Picture the patch of the target that our binder covered. One side was a helix, and along it the binder met D91, L94, F95, Q98, R99, A101, E102 and D103: two greasy residues toward one end, a cluster of charges toward the other. Beside it ran the edge of a strand, F110, I111 and F112, offering backbone as well as side chains. A loop with A14 and G17 closed the patch. The protein was Prp, a cysteine protease from a Spirochaetales bacterium; proteases of this family trim a ribosomal protein.

Target, Prp: MQGYRVIRVRASLAGNGCLQALEATGHAFRVASGYSPVCAAVTAFLRTAGELLGAEKELEVRVSAPEEGSFAMRVGEVPSHRVCRIQGITDFLLFGIQRLAEDAPEEVSFIFKEGE

The binder was a nanobody, a single antibody domain that reaches its target mostly through three loops, CDR1, CDR2 and CDR3. I number both chains straight along the sequence, not by an antibody scheme.

Starting nanobody: QVQLQESGGGLVQAGGSLRLSCAASGHTILIYATGWFRQAPGKEREFVGAIKKRSGTTSYADSVKDRFTISRDNAKNTVYLEMNNLKPEDTAVYYCAATMNTTSELTSPEEALYWGQGTQVTVSS

Modelled complex:
Amino acid sequence: MQGYRVIRVRASLAGNGCLQALEATGHAFRVASGYSPVCAAVTAFLRTAGELLGAEKELEVRVSAPEEGSFAMRVGEVPSHRVCRIQGITDFLLFGIQRLAEDAPEEVSFIFKEGE
Amino acid sequence: QVQLQESGGGLVQAGGSLRLSCAASGHTILIYATGWFRQAPGKEREFVGAIKKRSGTTSYADSVKDRFTISRDNAKNTVYLEMNNLKPEDTAVYYCAATMNTTSELTSPEEALYWGQGTQVTVSS
């Protein structure tokens, strides 16, 4: 029997409400069923946010997937004229994942942590 | 990033009723659960009850079950504690607390990410 892994998403915000860091582990298709719609949804949120944030020319963004089922993103200081946009991306990403965690707590957990 | 402000405390006779309010401001979209704790002099802060923002699911300490009701007004970002049939042992400072963590039932003080300043409730004999 393959072990069940809860997808654990941990996120922190800067003081202006923009994403500062996000880490996700356990989002792999290696669950007992072979596929997880919830895992696919989390993956879509993470990849989309990473691409949107990475496309911001004035923003330093580091995205990594150091091993299968791992994802990390760190976001540098957001220029004041971009804050509204980054807040919007942040809210969509984090609230979306939080709703998945509420709806499927056996598959996703969402933990907010203080920034560094 | 979230500020919680309690109001509605005061002096009330035993058997009476009181409604407390907890207004949230700041980055409130990510609040998952809001709840109430209370602390009597010389005692530790204890769980009273909590409500999940999206589902509306409530939970209560056994000592207040059937006497206290928690509700939420999403438009005002405000959680209420309706206290009925108050007893002298309900005398305490009541604190509003909130978490963003979906792994939390918000039943112990260590689970709270944000706290209000507290409001005094005094129930006279």

Nobody measured binding for anything I describe here: the structures and the outcomes alike were computed.

In the starting model, CDR1 lay over the helix. I29 and L30 covered F95, L30 also touched L94, and its backbone hydrogen-bonded to Q98. H27 bonded to D91, and Y32 rested on E102. From CDR2, R54 made salt bridges to E102 and D103, though it sat near the like-charged R99. CDR3 followed the strand: M100 and L113 met F112, N101 touched I111 and bonded to the backbone of F112, and T102 paired with F110. Each round changed the best design up to that point, which I'll call the current lead.

Round one made a single mutation in CDR3, T103S. The result was about as likely to bind as the current lead, by the model, so the lead stayed. T103 had only grazed the target's S109, F110 and I111, and S103 kept just a faint touch on F110. Serine is slightly smaller than threonine, and there was probably little contact here to lose.

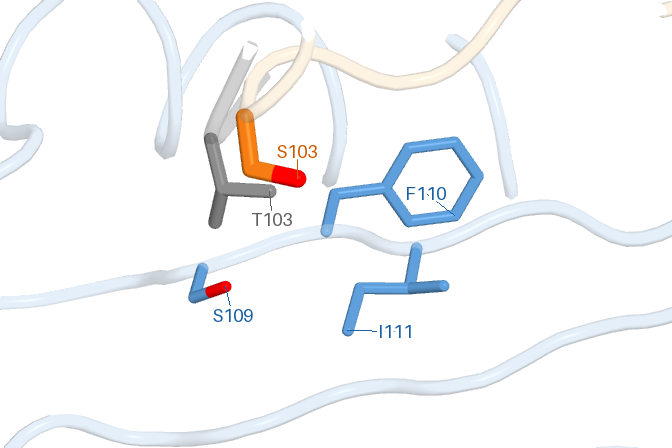
T103S on the binder, with the target's S109, F110 and I111; the old side chain is gray, the new one orange and the target blue. These views use one predicted model apiece and draw its polar contacts as dashes; the description keeps to bonds found in a majority of the models.

Round two took three CDR3 mutations together: N101Y, L113M and Y114K. This version was far less likely to bind, by the model, and was dropped. In the lead, N101 bonded to the backbone of F112, L113 covered the F112 side chain, and Y114 lightly brushed F112 and E114. The model gave no trustworthy placement for the new version, so there were no new contacts to compare. One suspicion is that tyrosine was too bulky for position 101, but three changes at once can't prove it.

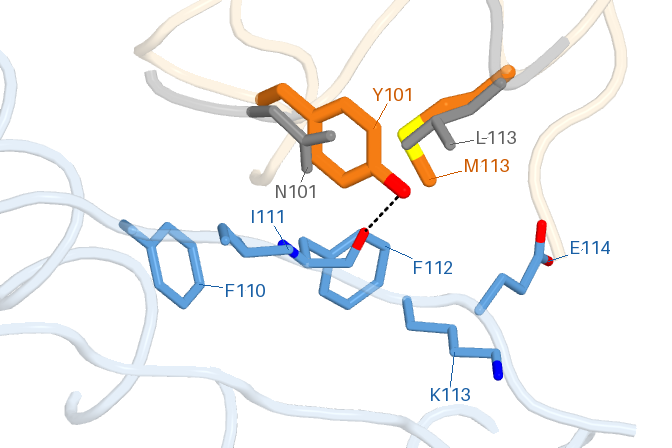
N101Y and L113M on the binder, near the target's F110, I111, F112, K113 and E114.

Round three spread its mutations over all three loops: L30Y, R54Y and N101Y. By the model it was much less likely to bind, and the lead stood. L30 had been covering L94 and F95, and R54 had been holding E102 and D103. Again no reliable pose came back. Tyrosine carries no positive charge, so the salt bridges of R54 could not have survived; how much that mattered, next to the other two changes, stayed open.

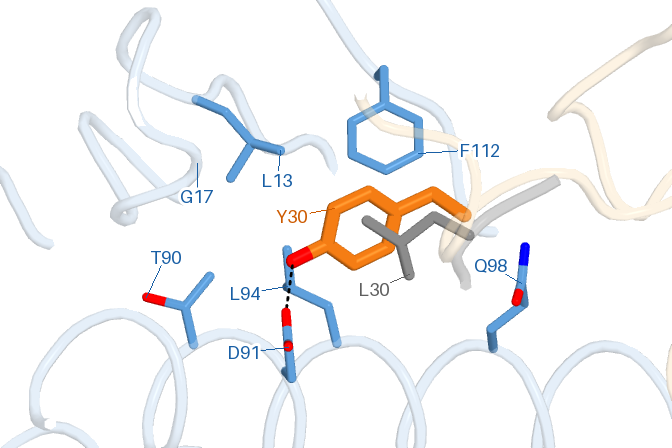
L30Y on the binder, with the target's L13, G17, T90, D91, L94, Q98 and F112.

Round four was a cleaner test, N101F alone. It, too, was far less likely to bind, by the model, and the lead remained. This time the loss belonged to one position. N101 had touched I111 and used its side chain to bond to the backbone of F112. Phenylalanine is larger and its side chain can't make that hydrogen bond, which likely explains the drop, though the binding pose itself was lost and could not be inspected.

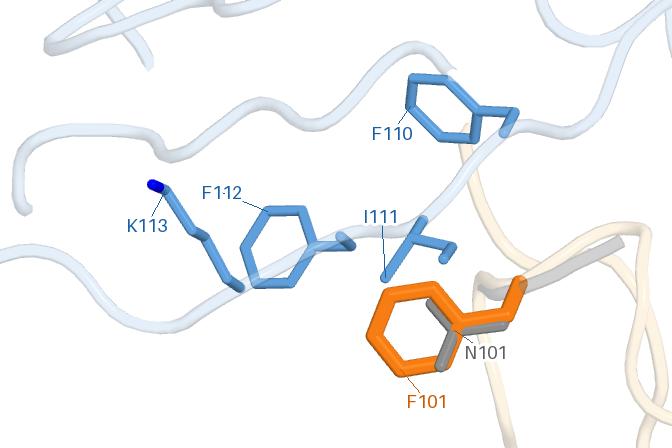
N101F on the binder, laid onto the earlier design's pose, with the target's F110, I111, F112 and K113.

Round five combined Y32K in CDR1, R54V in CDR2 and Y114N in CDR3. The model made binding far less likely, so nothing was carried forward. Y32 had rested on E102, and R54 had bridged E102 and D103. On charge alone, a lysine near E102 sounds reasonable. But valine at 54 removed an existing positive charge from that acidic pair, and this may have cost more than K32 could return. With no dependable pose, that is only a guess.

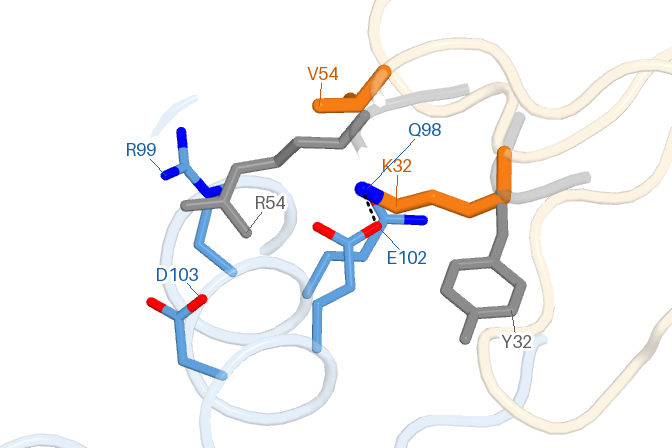
Y32K and R54V on the binder, facing the target's Q98, R99, E102 and D103.

Round six tried I31L in CDR1 with M100W and N101L in CDR3. Binding became much less likely, by the model, and the lead was kept. I31 had only skimmed Q98. M100 had covered F112 while its backbone bonded to Q98, and N101 had its bond to the strand. Leucine can't make a side-chain hydrogen bond, so position 101 is a fair suspect, but the large tryptophan beside it might equally be to blame. The model could not place this version with confidence.

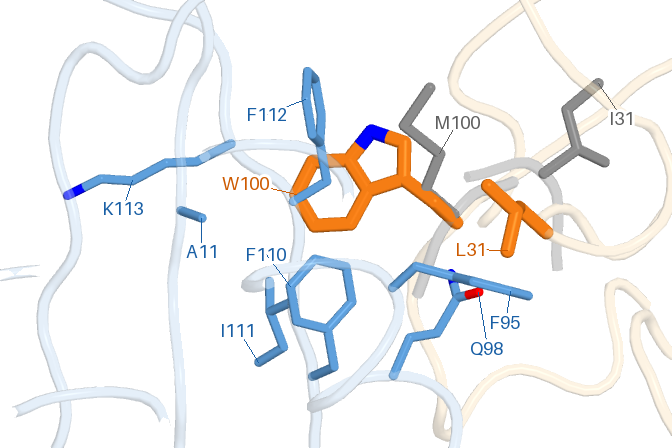
M100W and I31L on the binder, laid onto the earlier design's pose, with the target's A11, F95, Q98, F110, I111, F112 and K113.

Round seven returned to position 101 with one mutation, N101S. This one was more likely to bind, by the model, and became the current lead. S101 kept what N101 had: the touch on I111 and the side-chain bond to the backbone of F112. Next door, T102 now also rested on F110. Serine is small and polar, so it could plausibly keep the bond while letting the loop sit closer.

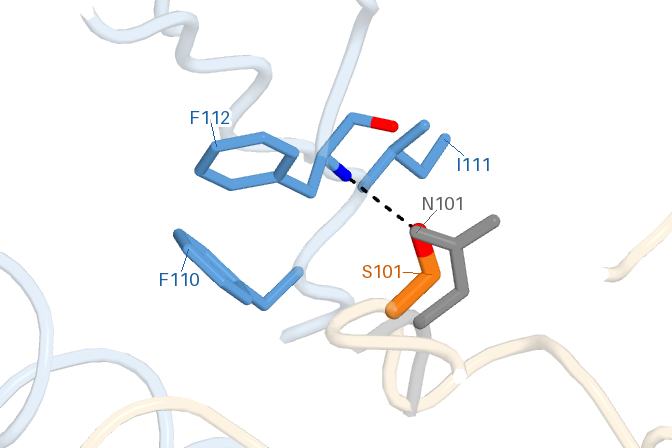
N101S on the binder, beside the target's F110, I111 and F112.

Round eight, built on S101, brought L30Y, R54D and L113M. It came out far less likely to bind, by the model, and was set aside. L30 was lying on L94 and F95, R54 was bridging E102 and D103, and L113 was touching F112 and E114. Aspartate at 54 would put a negative charge opposite two others, and that repulsion is a likely contributor. No solid pose was available to check it, and the other two changes can't be cleared.

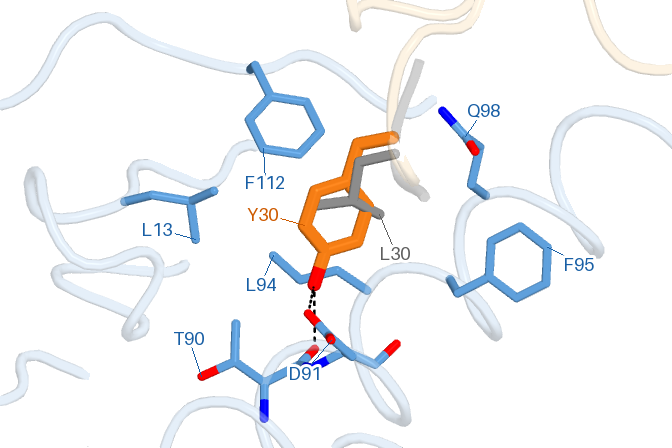
L30Y on the binder, with the target's L13, T90, D91, L94, F95, Q98 and F112.

Round nine paired Y32V in CDR1 with L113N in CDR3. Together they made binding more likely, by the model, and both went into the current lead. Y32 had rested on E102; V32 touched Q98 instead, and neighboring L30 reached Q98 as well. N113 held on to F112 but let go of E114. The smaller valine may have let CDR1 settle closer to the helix, yet the two mutations were never separated, so neither gets the credit.

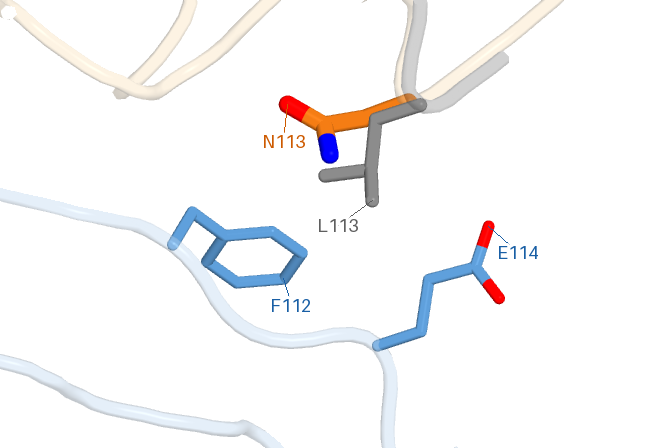
L113N on the binder, with the target's F112 and E114.

Round ten put in I29E, T103M and N113F. The prediction was far less likely to bind, and the lead held. I29 had been covering F95, T103 touching S109, and N113 touching F112. A charged glutamate is a poor partner for the greasy F95, which may be part of the story. The model found no convincing pose, and two larger side chains had arrived in CDR3 at the same time.

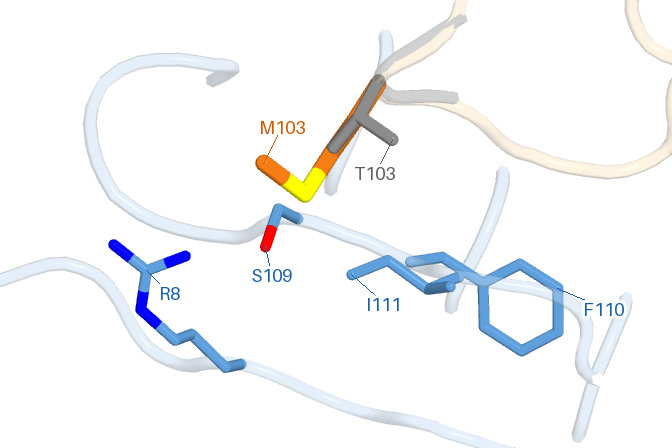
T103M on the binder, laid onto the earlier design's pose, with the target's R8, S109, F110 and I111.

Round eleven isolated position 102 with T102W. On its own it left the design far less likely to bind, by the model, and it was not kept. T102 was doing a lot: touching Q98, A101 and F110, pairing backbone to backbone with F110, and adding a side-chain bond to the F110 backbone. Tryptophan is far bulkier, and probably could not fit where threonine sat so close to the strand. No confident placement emerged.

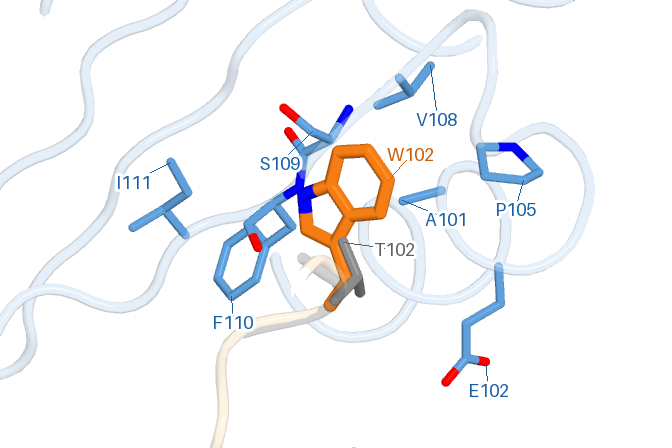
T102W on the binder, laid onto the earlier design's pose, with the target's A101, E102, P105, V108, S109, F110 and I111.

Round twelve changed I29L in CDR1, with M100F and S108D in CDR3. The trio was more likely to bind, by the model, and became the current lead. L29 still covered F95 and now touched D91 too. F100 kept the contact with F112 and the backbone bond to Q98, as M100 had. Position 108 had no steady contact before or after. H27 gained a touch on G17, while R54 lost its packing on R99. An aromatic ring against F112 is a sensible match, but the gain belonged to the set.

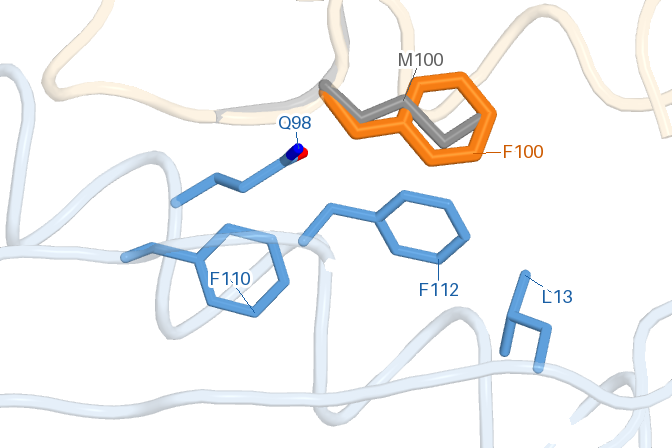
M100F on the binder, with the target's L13, Q98, F110 and F112.

Round thirteen tried L29F, L30I and T103F. Binding was much less likely, by the model, so the lead stayed put. L29 had touched D91 and F95; L30 had covered L94, F95 and Q98, with its backbone bonded to Q98; T103 had touched S109. All three replacements were greasy, so loss of greasiness can't be the reason. The two added rings may have been too large, but without a reliable pose the contacts don't settle it.

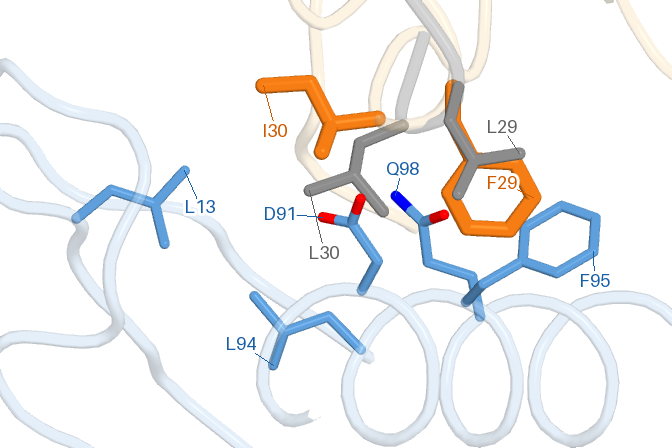
L29F and L30I on the binder, laid onto the earlier design's pose, with the target's L13, D91, L94, F95 and Q98.

Round fourteen joined T102V with N113A. It was far less likely to bind, by the model, and was discarded. Here there was a pose to read. V102 still touched Q98 and A101, and added E102, but it lost F110 entirely, both hydrogen bonds included. A113 gave up F112 for a faint brush with E114. Valine is close to threonine in size but has no hydroxyl, so the missing side-chain bond probably mattered, with some share possibly due to A113.

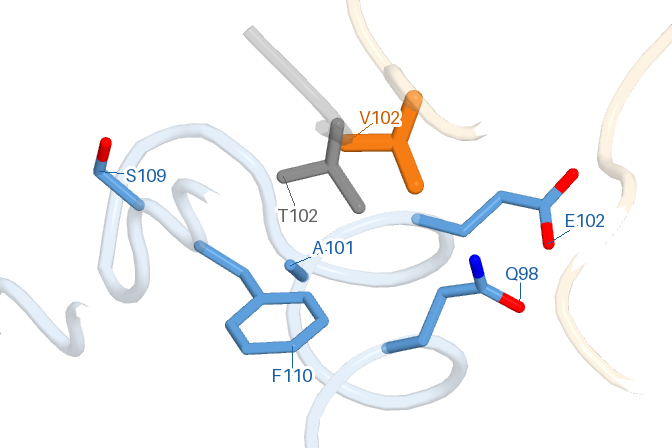
T102V on the binder, with the target's Q98, A101, E102, S109 and F110.

Round fifteen went with T102N and N113M. Once more the design was far less likely to bind, by the model, and the lead survived. N102 kept both bonds to F110 and even added one to the backbone of A101, but no longer touched Q98. M113 still covered F112, and H27 lost G17. Those losses look modest beside so large a drop. The contacts don't really explain it.

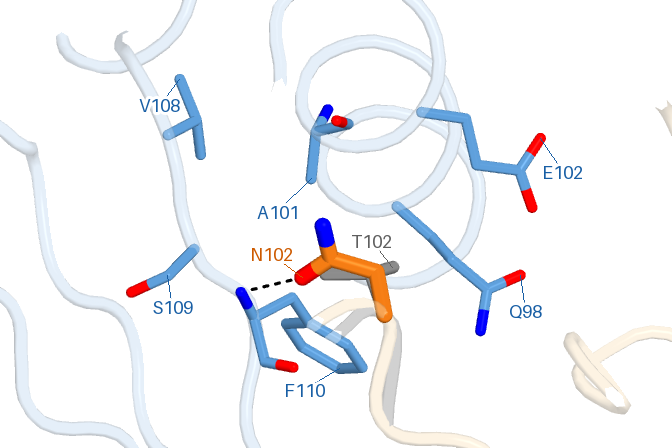
T102N on the binder, with the target's Q98, A101, E102, V108, S109 and F110.

Round sixteen mutated L29N, V32Y and N113M. By the model this was far less likely to bind, and the lead was unchanged. N29 barely reached F95 and Q98, and lost D91. Y32 went back to E102, and M113 stayed on F112. Elsewhere H27 lost its bond to D91, and both L30 and T102 lost Q98. Polar asparagine is a weaker partner for F95 than leucine, which may have loosened CDR1, though the three effects can't be pulled apart.

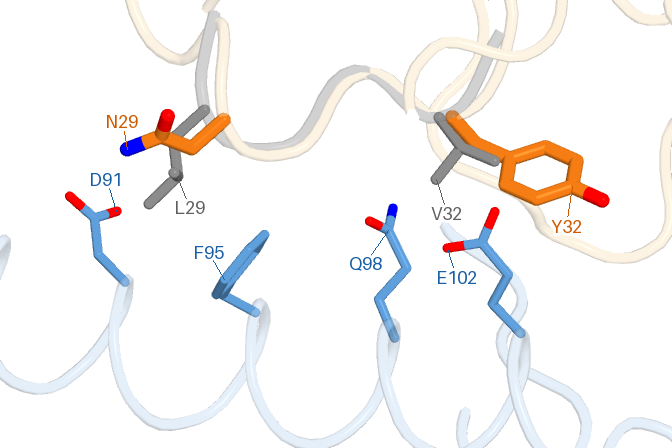
L29N and V32Y on the binder, with the target's D91, F95, Q98 and E102.

That left the lead from round twelve as the best design overall, carrying V32, L29, F100, S101, D108 and N113. By the model it was far more likely to bind than the starting nanobody.

Best design: QVQLQESGGGLVQAGGSLRLSCAASGHTLLIVATGWFRQAPGKEREFVGAIKKRSGTTSYADSVKDRFTISRDNAKNTVYLEMNNLKPEDTAVYYCAATFSTTSELTDPEEANYWGQGTQVTVSS

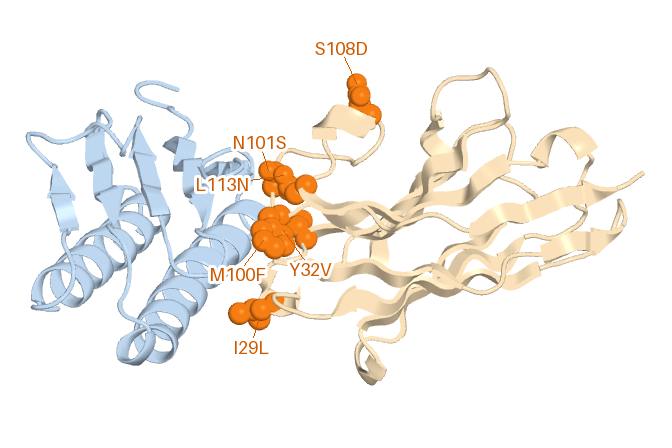
The whole final complex, with the target pale blue, the binder pale orange, and the side chains that differ from the start as orange spheres.

So what did this target want from a binder, as far as the predictions go? Along the strand, they favored small, polar side chains. Position 101 was the clearest case: asparagine worked, serine worked better, and phenylalanine alone was enough to spoil the design. At 102 they favored threonine, which held F110 with both backbone and side chain. Tryptophan failed there by itself; valine and asparagine failed only in company. At 103, threonine and serine were nearly equal, while larger methionine and phenylalanine appeared only in losing sets.

Against F112, the predictions favored phenylalanine at 100, with methionine also workable, and asparagine at 113, though both arrived in groups. Methionine at 113 never appeared in a winning set, but it was never tested alone.

Over the helix, they favored leucine at 29 and 30 to cover F95, with L30 also reaching L94 and Q98, and valine at 32 beside Q98. Keep H27 for D91. Keep R54 facing E102 and D103: every set that replaced it lost, though always with other changes. What to avoid, then, is bulk at 101 and 102, and, more tentatively, charge or polarity at 29 and the loss of the positive charge at 54.